# Designing a minibinder against a tetratricopeptide repeat protein

A leucine on one of the target's helices lies at the middle of this site, where side chains from different binder helices meet. Around it is a patch of alanines and leucines with a polar rim. The target is a tetratricopeptide repeat protein from Nonomuraea wenchangensis, possibly just one domain of it, and the binder is a helical protein of 94 residues.

Target sequence: MRAYREALRRCPDDRAALSLLGLQLIETGRAAEAVSLLVKVAGGRSRDADLLLVLGTAQLATEPERGRRTLARFLAVAPAGHPAVPRIRDLLLHPVPRYRLNVGT

Starting binder: SLTRAERDRRVREVLKMAITINEGRVEYFMKQDPEKESLKKIRALLGELRALARAGKTVEELEEAIEEKAKEDGFLGQLAANLLLVAEQKVDAE

Predicted complex (target, then binder):
Amino acid sequence: MRAYREALRRCPDDRAALSLLGLQLIETGRAAEAVSLLVKVAGGRSRDADLLLVLGTAQLATEPERGRRTLARFLAVAPAGHPAVPRIRDLLLHPVPRYRLNVGT
Amino acid sequence: SLTRAERDRRVREVLKMAITINEGRVEYFMKQDPEKESLKKIRALLGELRALARAGKTVEELEEAIEEKAKEDGFLGQLAANLLLVAEQKVDAE
Repeated sequence: MRAYREALRRCPDDRAALSLLGLQLIETGRAAEAVSLLVKVAGGRSRDADLLLVLGTAQLATEPERGRRTLARFLAVAPAGHPAVPRIRDLLLHPVPRYRLNVGT
Repeated sequence: SLTRAERDRRVREVLKMAITINEGRVEYFMKQDPEKESLKKIRALLGELRALARAGKTVEELEEAIEEKAKEDGFLGQLAANLLLVAEQKVDAE
């Protein structure tokens, strides 16, 4: 985490690097760490669709109701044709246990 | 159960697959910001790791190379360590 925090300190707007790091944390079973990293940058006012997607995905593994709210925000700001939109719309229309969720982009 | 050499070979194969996935993610973000230096560095890191895997490096040798990378750039070192960890976890789950 120290190397991740230094990258955040130097480049807090480096959304691509943070998204890639967040995805890796989720994929290694470290979703709570991904939430801790990303909530500081993608809090309640973020309009970055990719950051919201990764944060919401991590939150589905840790606190499912919050994750669903974050993913609703993703849908509200995602550009037309964003590749994850169809999957997230389907996810939010149906109750899905968190252990069955895909973590890809 | 796998011998050490067989495990190292399987880890290298899974690592190359993980590298390919992450090259696609970098490409996705580079379309949005082609001049982003952090993305260029991550792409170069992925290429370096692929070269080590293709050279037949053991897991221990990969860990050593990643540790040296972390001395130069802690962020890149951690990304590389996570890629290797994913590969090891997948092989150990087989």

Every structure and outcome here comes from computation, and no affinity has been measured. Each candidate is built from the working design, meaning the best one so far, and compared with it.

## 1. F75T + Q89S

With F75T + Q89S, computed binding drops sharply. In the starting binder, Phe75 on helix 4 rests against the target's Ala7, Ala17 and Leu21, while Gln89, farther along that helix, only grazes the target's Glu27 and Thr28. The candidate cannot be placed reliably on the target.

Alanines leave room for a large ring, and threonine is probably too small to fill it. That makes F75T the likelier cause, though the mutations are not separated. Both are dropped.

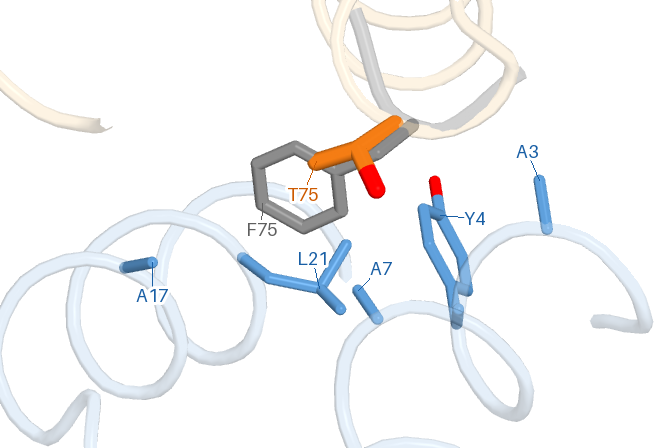
F75T overlaid on the earlier pose near target Ala7, Ala17 and Leu21, with the old side chain gray, the new one orange and target residues blue. Only one of the repeated predictions is pictured each time, with dashes for its possible hydrogen bonds; only those that persist from model to model count as bonds in the text.

## 2. F29Y + I42R

The pair F29Y + I42R is predicted to impair binding severely. Binder Phe29, on helix 1, sits against the target's Ala16, Ser19, Leu20 and Asp50, and Ile42 reaches the same Leu20 from helix 2. No dependable pose emerges for the candidate.

Adding a hydroxyl and a positive charge around a hydrophobic contact may bury polar groups without partners. Either mutation could be responsible, and neither is kept.

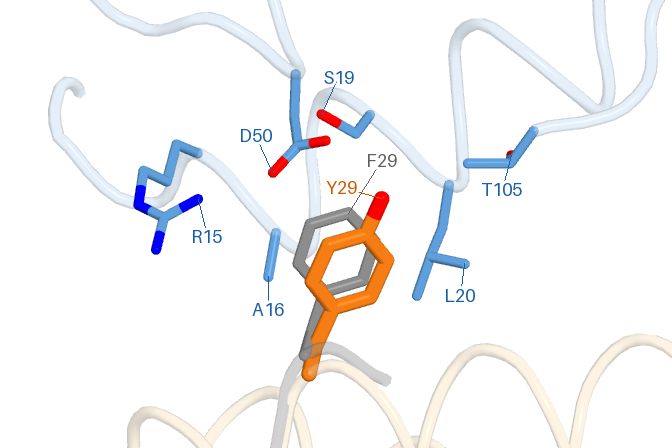
F29Y overlaid on the earlier pose, near target Ala16, Ser19, Leu20 and Asp50.

## 3. Q78V + L79M

Predicted affinity increases with Q78V + L79M. Both positions are on binder helix 4. Valine packs against the target's Tyr4, as glutamine did. The neighboring position changes partners: Leu79 touched target Leu21, whereas Met79 lies against Leu20 and Gln24 and makes a backbone hydrogen bond with Gln24. Binder Gln89 also settles onto target Thr28.

Methionine's longer, unbranched chain may follow this surface better than leucine, although this comparison alone cannot divide the credit. Both mutations enter the working design.

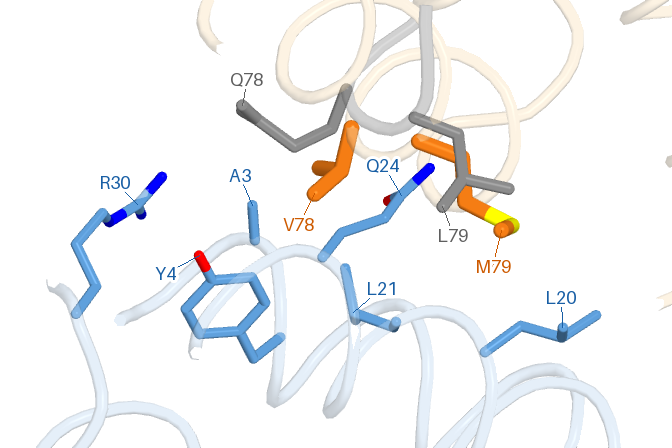
Q78V + L79M with target Ala3, Tyr4, Leu20, Leu21 and Gln24.

## 4. Y28N

Y28N makes the design much less likely to bind, by the model. Tyr28 on binder helix 1 hydrogen-bonds to the target's Asp50 and His82 and packs against Asp50. Asparagine holds no lasting contact. Farther away, binder Phe75 loses target Ala7, and binder Gln89 loses target Thr28.

Asparagine can form hydrogen bonds, but it presumably cannot reach these partners or replace the ring's packing. Tyr28 stays.

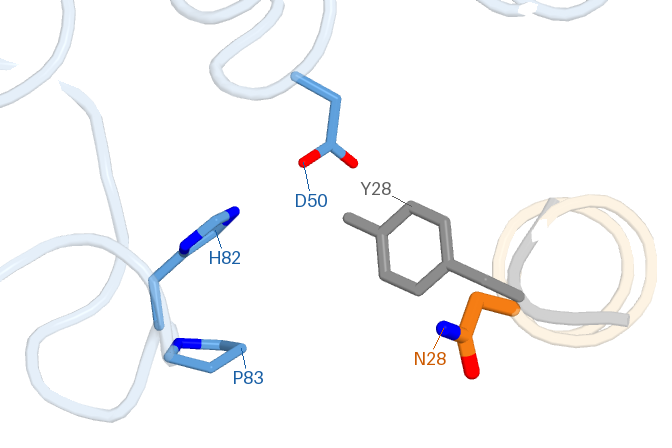
Y28N beside target Asp50, His82 and Pro83.

## 5. S38G

Computed binding goes down with S38G. Ser38, on binder helix 2, hydrogen-bonds to Asp14 in a target loop. Glycine still bonds to Asp14 through the backbone, but the backbone hydrogen bond between binder Met79 and target Gln24 disappears.

Since the link to Asp14 survives, the cost may come from glycine's flexibility, which tends to loosen helices. The serine is retained.

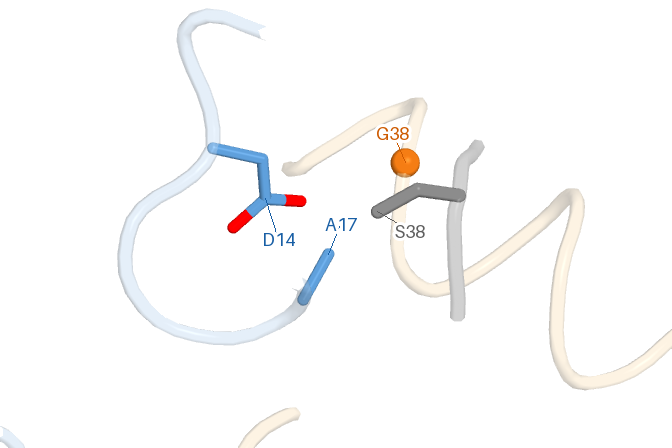
S38G near target Asp14 and Ala17.

## 6. L39S

L39S is expected to reduce affinity. Leu39 on binder helix 2 covers the target's Ala16, and serine makes no consistent contact in its place.

The surrounding interface rearranges too. Binder Phe29 leaves Ala16 and picks up the target's Leu23 and Val54, and binder Asn22 gains a hydrogen bond to target Gln24. Meanwhile, binder Phe75 loses target Ala7, and binder Met79 loses its backbone bond to Gln24. Leucine's bulk seems to help seat its neighbors, and it remains in the working design.

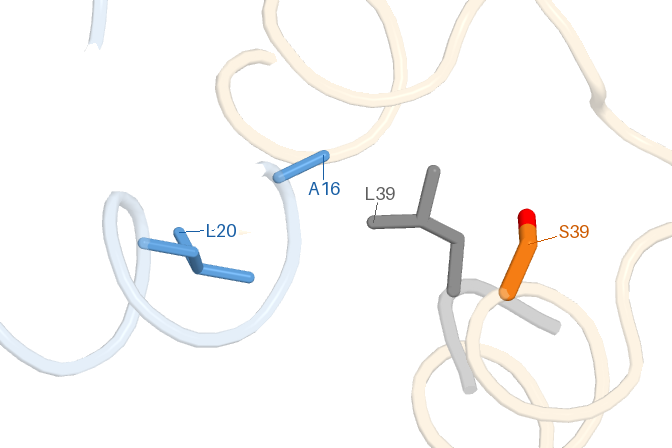
L39S near target Ala16 and Leu20.

## 7. D73N

D73N leaves predicted affinity essentially unchanged. Asp73 sits in a binder loop and only brushes the target's Arg10, while asparagine has no persistent partner. Opposite charges near each other can look important, but this pair appears too loosely associated to contribute much. The mutation is not adopted.

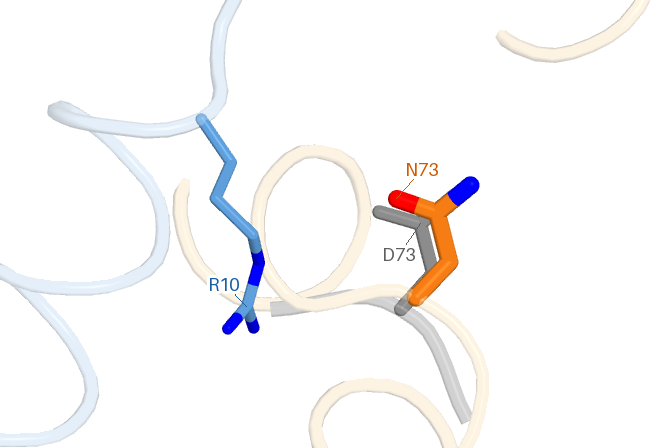
D73N near target Arg10.

## 8. Y28F + N82E

For Y28F + N82E, computed binding falls steeply. Binder Tyr28 had hydrogen bonds to the target's Asp50 and His82. Binder Asn82, on helix 4, packed against target Gln24 and hydrogen-bonded to target Arg30. The candidate has no trustworthy pose.

Phenylalanine keeps the ring but lacks the hydroxyl for hydrogen bonding. Glutamate might seem a natural partner for Arg30, yet it is longer than asparagine and its side chain cannot donate a hydrogen bond. Either change could explain the loss, and both are discarded.

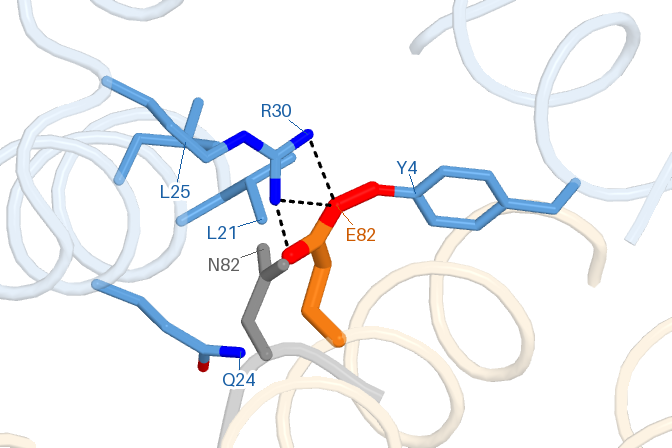
N82E among target Tyr4, Leu21, Gln24, Leu25 and Arg30.

## 9. D73Q + N82W

The model rates D73Q + N82W as far less likely to bind. Again, no convincing complex forms. Binder Asp73 had only a marginal contact with target Arg10, and its charge proved dispensable in candidate 7.

Suspicion therefore falls on N82W, which puts a bulky ring where a small amide fitted against the target's Gln24 and Arg30. That remains an inference, since neither mutation is tried alone. The working design is unchanged.

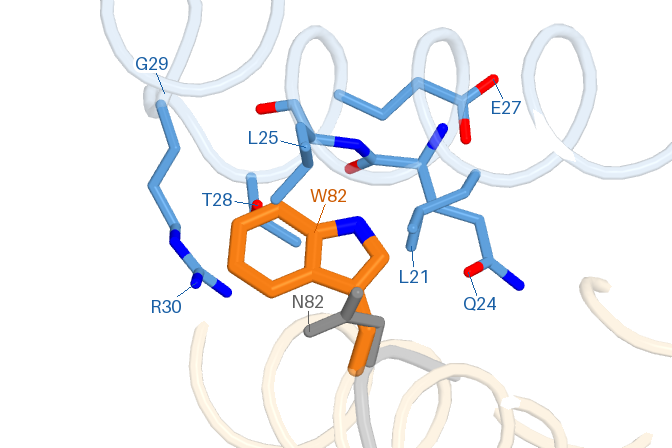
N82W overlaid on the earlier pose, near target Gln24, Leu25, Thr28 and Arg30.

## 10. E72A

Computed binding holds steady with E72A. Neither glutamate nor alanine at this position on binder helix 3 engages the target consistently. A salt bridge appears elsewhere, between binder Lys36 and target Asp14, but brings no clear predicted benefit. Glu72 is left in place.

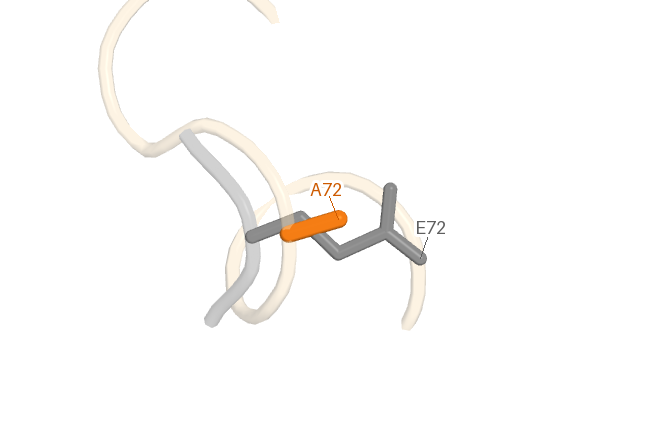
E72A, with no target residue close enough to draw.

## 11. F75W

F75W is predicted to bind about as well as the working design. Binder Phe75 packed on the target's Ala7, Ala17 and Leu21, whereas the larger tryptophan lies against Cys11 and Pro12. Binder Asn82 gains a hydrogen bond to target Tyr4. In exchange, binder Met79 loses its backbone bond to target Gln24, and binder Gln89 comes off target Thr28.

This region appears to accept another aromatic ring, with gains and losses roughly balancing. Phenylalanine carries on.

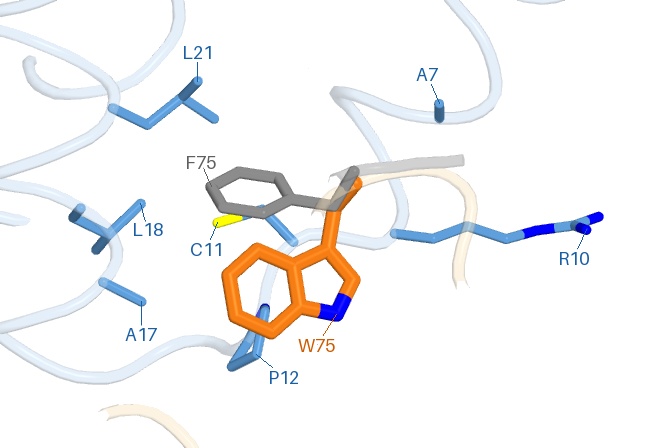
F75W with target Ala7, Cys11, Pro12, Ala17 and Leu21.

## 12. R25F

R25F is expected to reduce affinity greatly. Arg25 on binder helix 1 does two jobs: its hydrocarbon stem packs against the target's Leu20 and Leu23, and its charged tip forms a salt bridge with target Glu27. With phenylalanine, the model finds no reliable arrangement.

A ring could suit the leucines in principle, but it is rigid and offers nothing to the glutamate. Arginine appears to match both parts of this surface, and it stays.

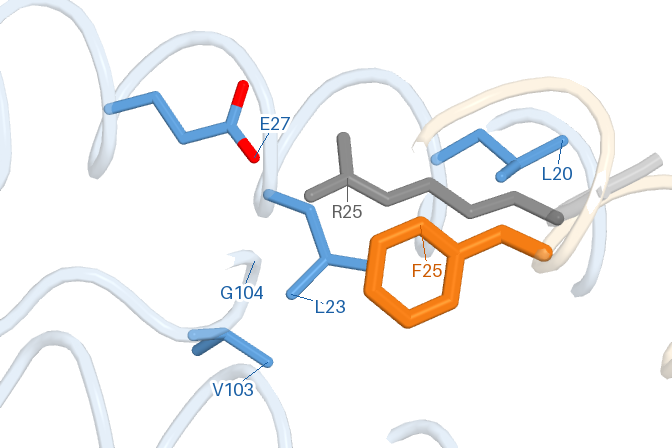
R25F near target Leu20, Leu23 and Glu27.

## 13. M79L

With M79L, predicted affinity decreases sharply. This restores the binder's original leucine while keeping Val78. The side chain returns to target Leu21, giving up the packing on Leu20 and Gln24 and the backbone bond to Gln24. Binder Gln89 also loses target Thr28. New contacts from binder Phe75 to target Cys11 and from binder Asn82 to target Gln24 do not compensate.

The reversal isolates Met79 as important, at least alongside Val78. Both side chains are hydrophobic, so shape and reach probably make the difference. Methionine is kept.

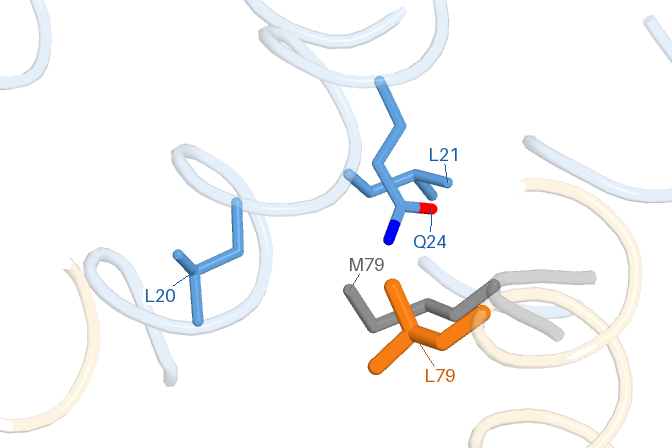
M79L with target Leu20, Leu21 and Gln24.

## 14. R12P

Computed binding goes up with R12P. Position 12 is on binder helix 1, and neither arginine nor proline has a regular contact with the target. The one gain is elsewhere, a hydrogen bond from binder Asn82 to target Gln24.

The contacts do not really explain this result. Proline usually disrupts helices and might shift this one subtly, but that is speculation. Pro12 joins the working design.

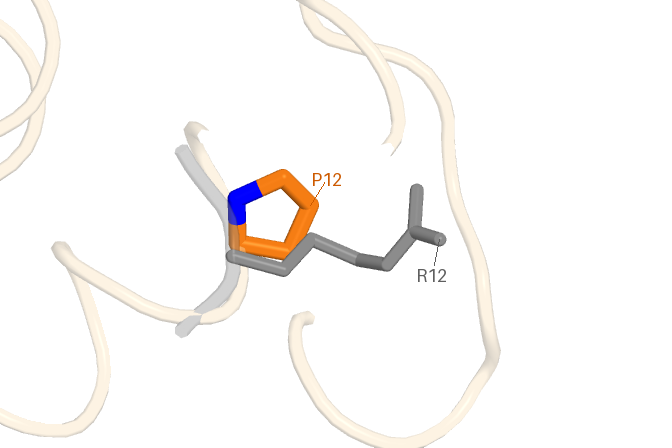
R12P, with no target residue near enough to show.

## 15. S38Q

S38Q makes little difference to predicted binding. Binder Ser38 hydrogen-bonded to target Asp14, and glutamine instead packs against Asp14 and Cys11.

The serine's hydrogen bond thus seems replaceable. Together with the glycine result, this suggests that the position benefits from having a side chain, whether for contact or for helix stability. The working design keeps serine.

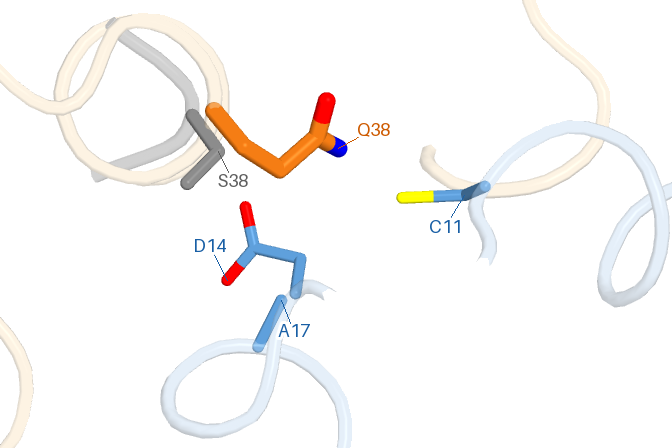
S38Q near target Cys11, Asp14 and Ala17.

## 16. V86Y

V86Y is predicted to improve binding. Val86 on binder helix 4 packed against the target's Thr28, and tyrosine reaches the neighboring Glu27.

The ring can plausibly cover the hydrocarbon part of that glutamate while its hydroxyl stays compatible with the polar rim. Tyrosine also suits a helix somewhat better than branched valine does. Tyr86 is carried forward.

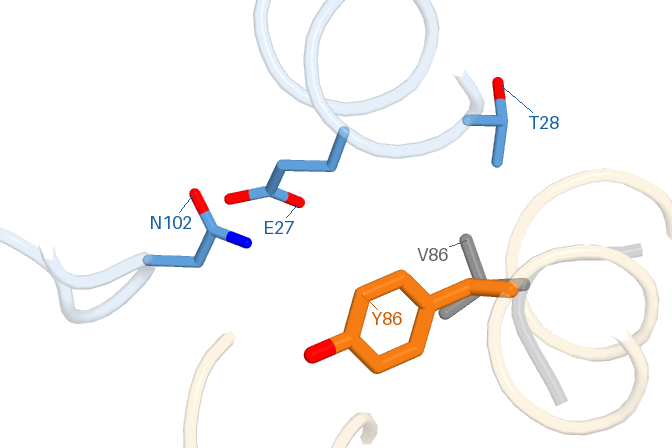
V86Y beside target Glu27, Thr28 and Asn102.

## 17. Y28L

Y28L causes a large fall in computed binding. Binder Tyr28 hydrogen-bonds to the target's Asp50 and His82 and packs on Asp50 and Pro83. Leucine maintains none of this.

Neither a small polar side chain nor a hydrophobic one substitutes here. The site seems to need tyrosine's combination of reach and a polar tip, so the mutation is rejected.

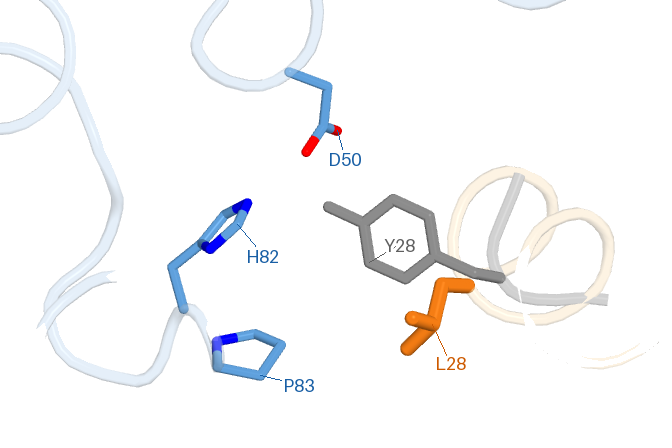
Y28L near target Asp50, His82 and Pro83.

## 18. R25L + L83Y

R25L + L83Y leaves the design less likely to bind, according to the model. Binder Leu25 still touches target Leu20 but loses arginine's packing on Leu23 and its salt bridge to Glu27. On binder helix 4, Tyr83 packs against target Gln24, which Leu83 scarcely reached.

Losing the arginine is the likelier cause, in line with R25F. Whether Tyr83 helps or hurts by itself is unresolved, and neither mutation is taken up.

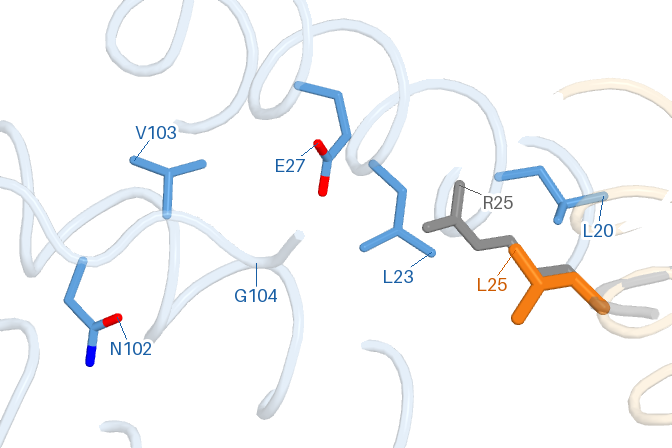
R25L with target Leu20, Leu23 and Glu27.

## 19. F75R

Predicted affinity declines with F75R. In the current working design, binder Phe75 rests on the target's Ala7 and Ala17. Arginine packs against Cys11 and Leu21 instead and forms a salt bridge with target Asp14.

An exposed salt bridge is often worth little because water competes for both charges, and this one apparently cannot make up for the ring. Phe75 stays.

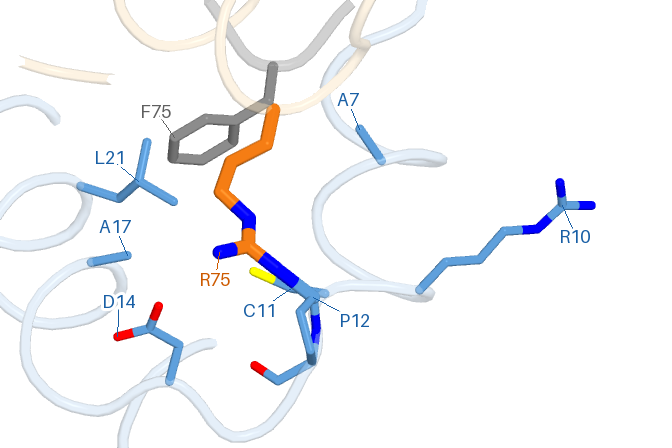
F75R among target Ala7, Cys11, Asp14, Ala17 and Leu21.

## The final design

The best design overall is candidate 16, which carries R12P + Q78V + L79M + V86Y. Its computed binding is far better than that of the starting binder, and its interface is modelled with confidence.

Final binder: SLTRAERDRRVPEVLKMAITINEGRVEYFMKQDPEKESLKKIRALLGELRALARAGKTVEELEEAIEEKAKEDGFLGVMAANLLLYAEQKVDAE

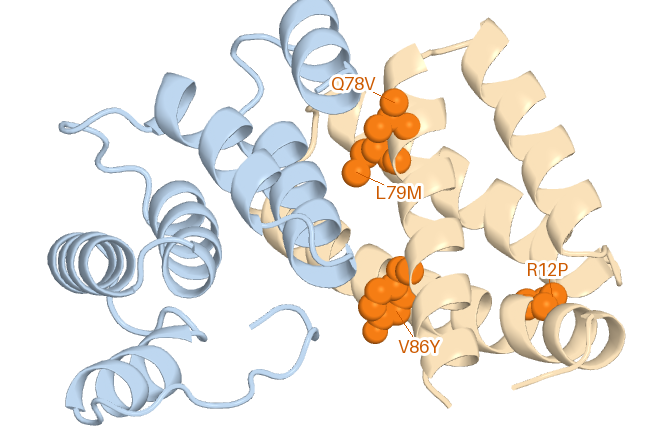
The final complex, with the target pale blue, the binder pale orange and the side chains that differ from the start as orange spheres.

## What this target wants

The predictions favor hydrophobic cover over the target's alanines and leucines. Binder Phe29 and Leu39 serve the area around target Ala16, binder Met79 spans target Leu20 and Gln24, and binder position 75 does best with an aromatic ring, either phenylalanine or tryptophan. Val78 ends up against target Ala3, though its own contribution is unproven.

At the rim, the model prefers side chains that both pack and make polar contacts: binder Arg25 for target Leu20, Leu23 and Glu27, and binder Tyr28 for target Asp50 and His82. Binder Asn82 fits target Gln24 and Arg30, although it is only ever replaced alongside another mutation. Binder Tyr86 adds useful packing on target Glu27, with Leu85 and Gln89 on target Thr28.

On the binder, the predictions argue against replacing Arg25 or Tyr28, returning Met79 to leucine, or putting serine at 39, glycine at 38 or arginine at 75. Positions 72 and 73 look tolerant, and the computed benefit of Pro12 is too poorly explained to serve as a rule.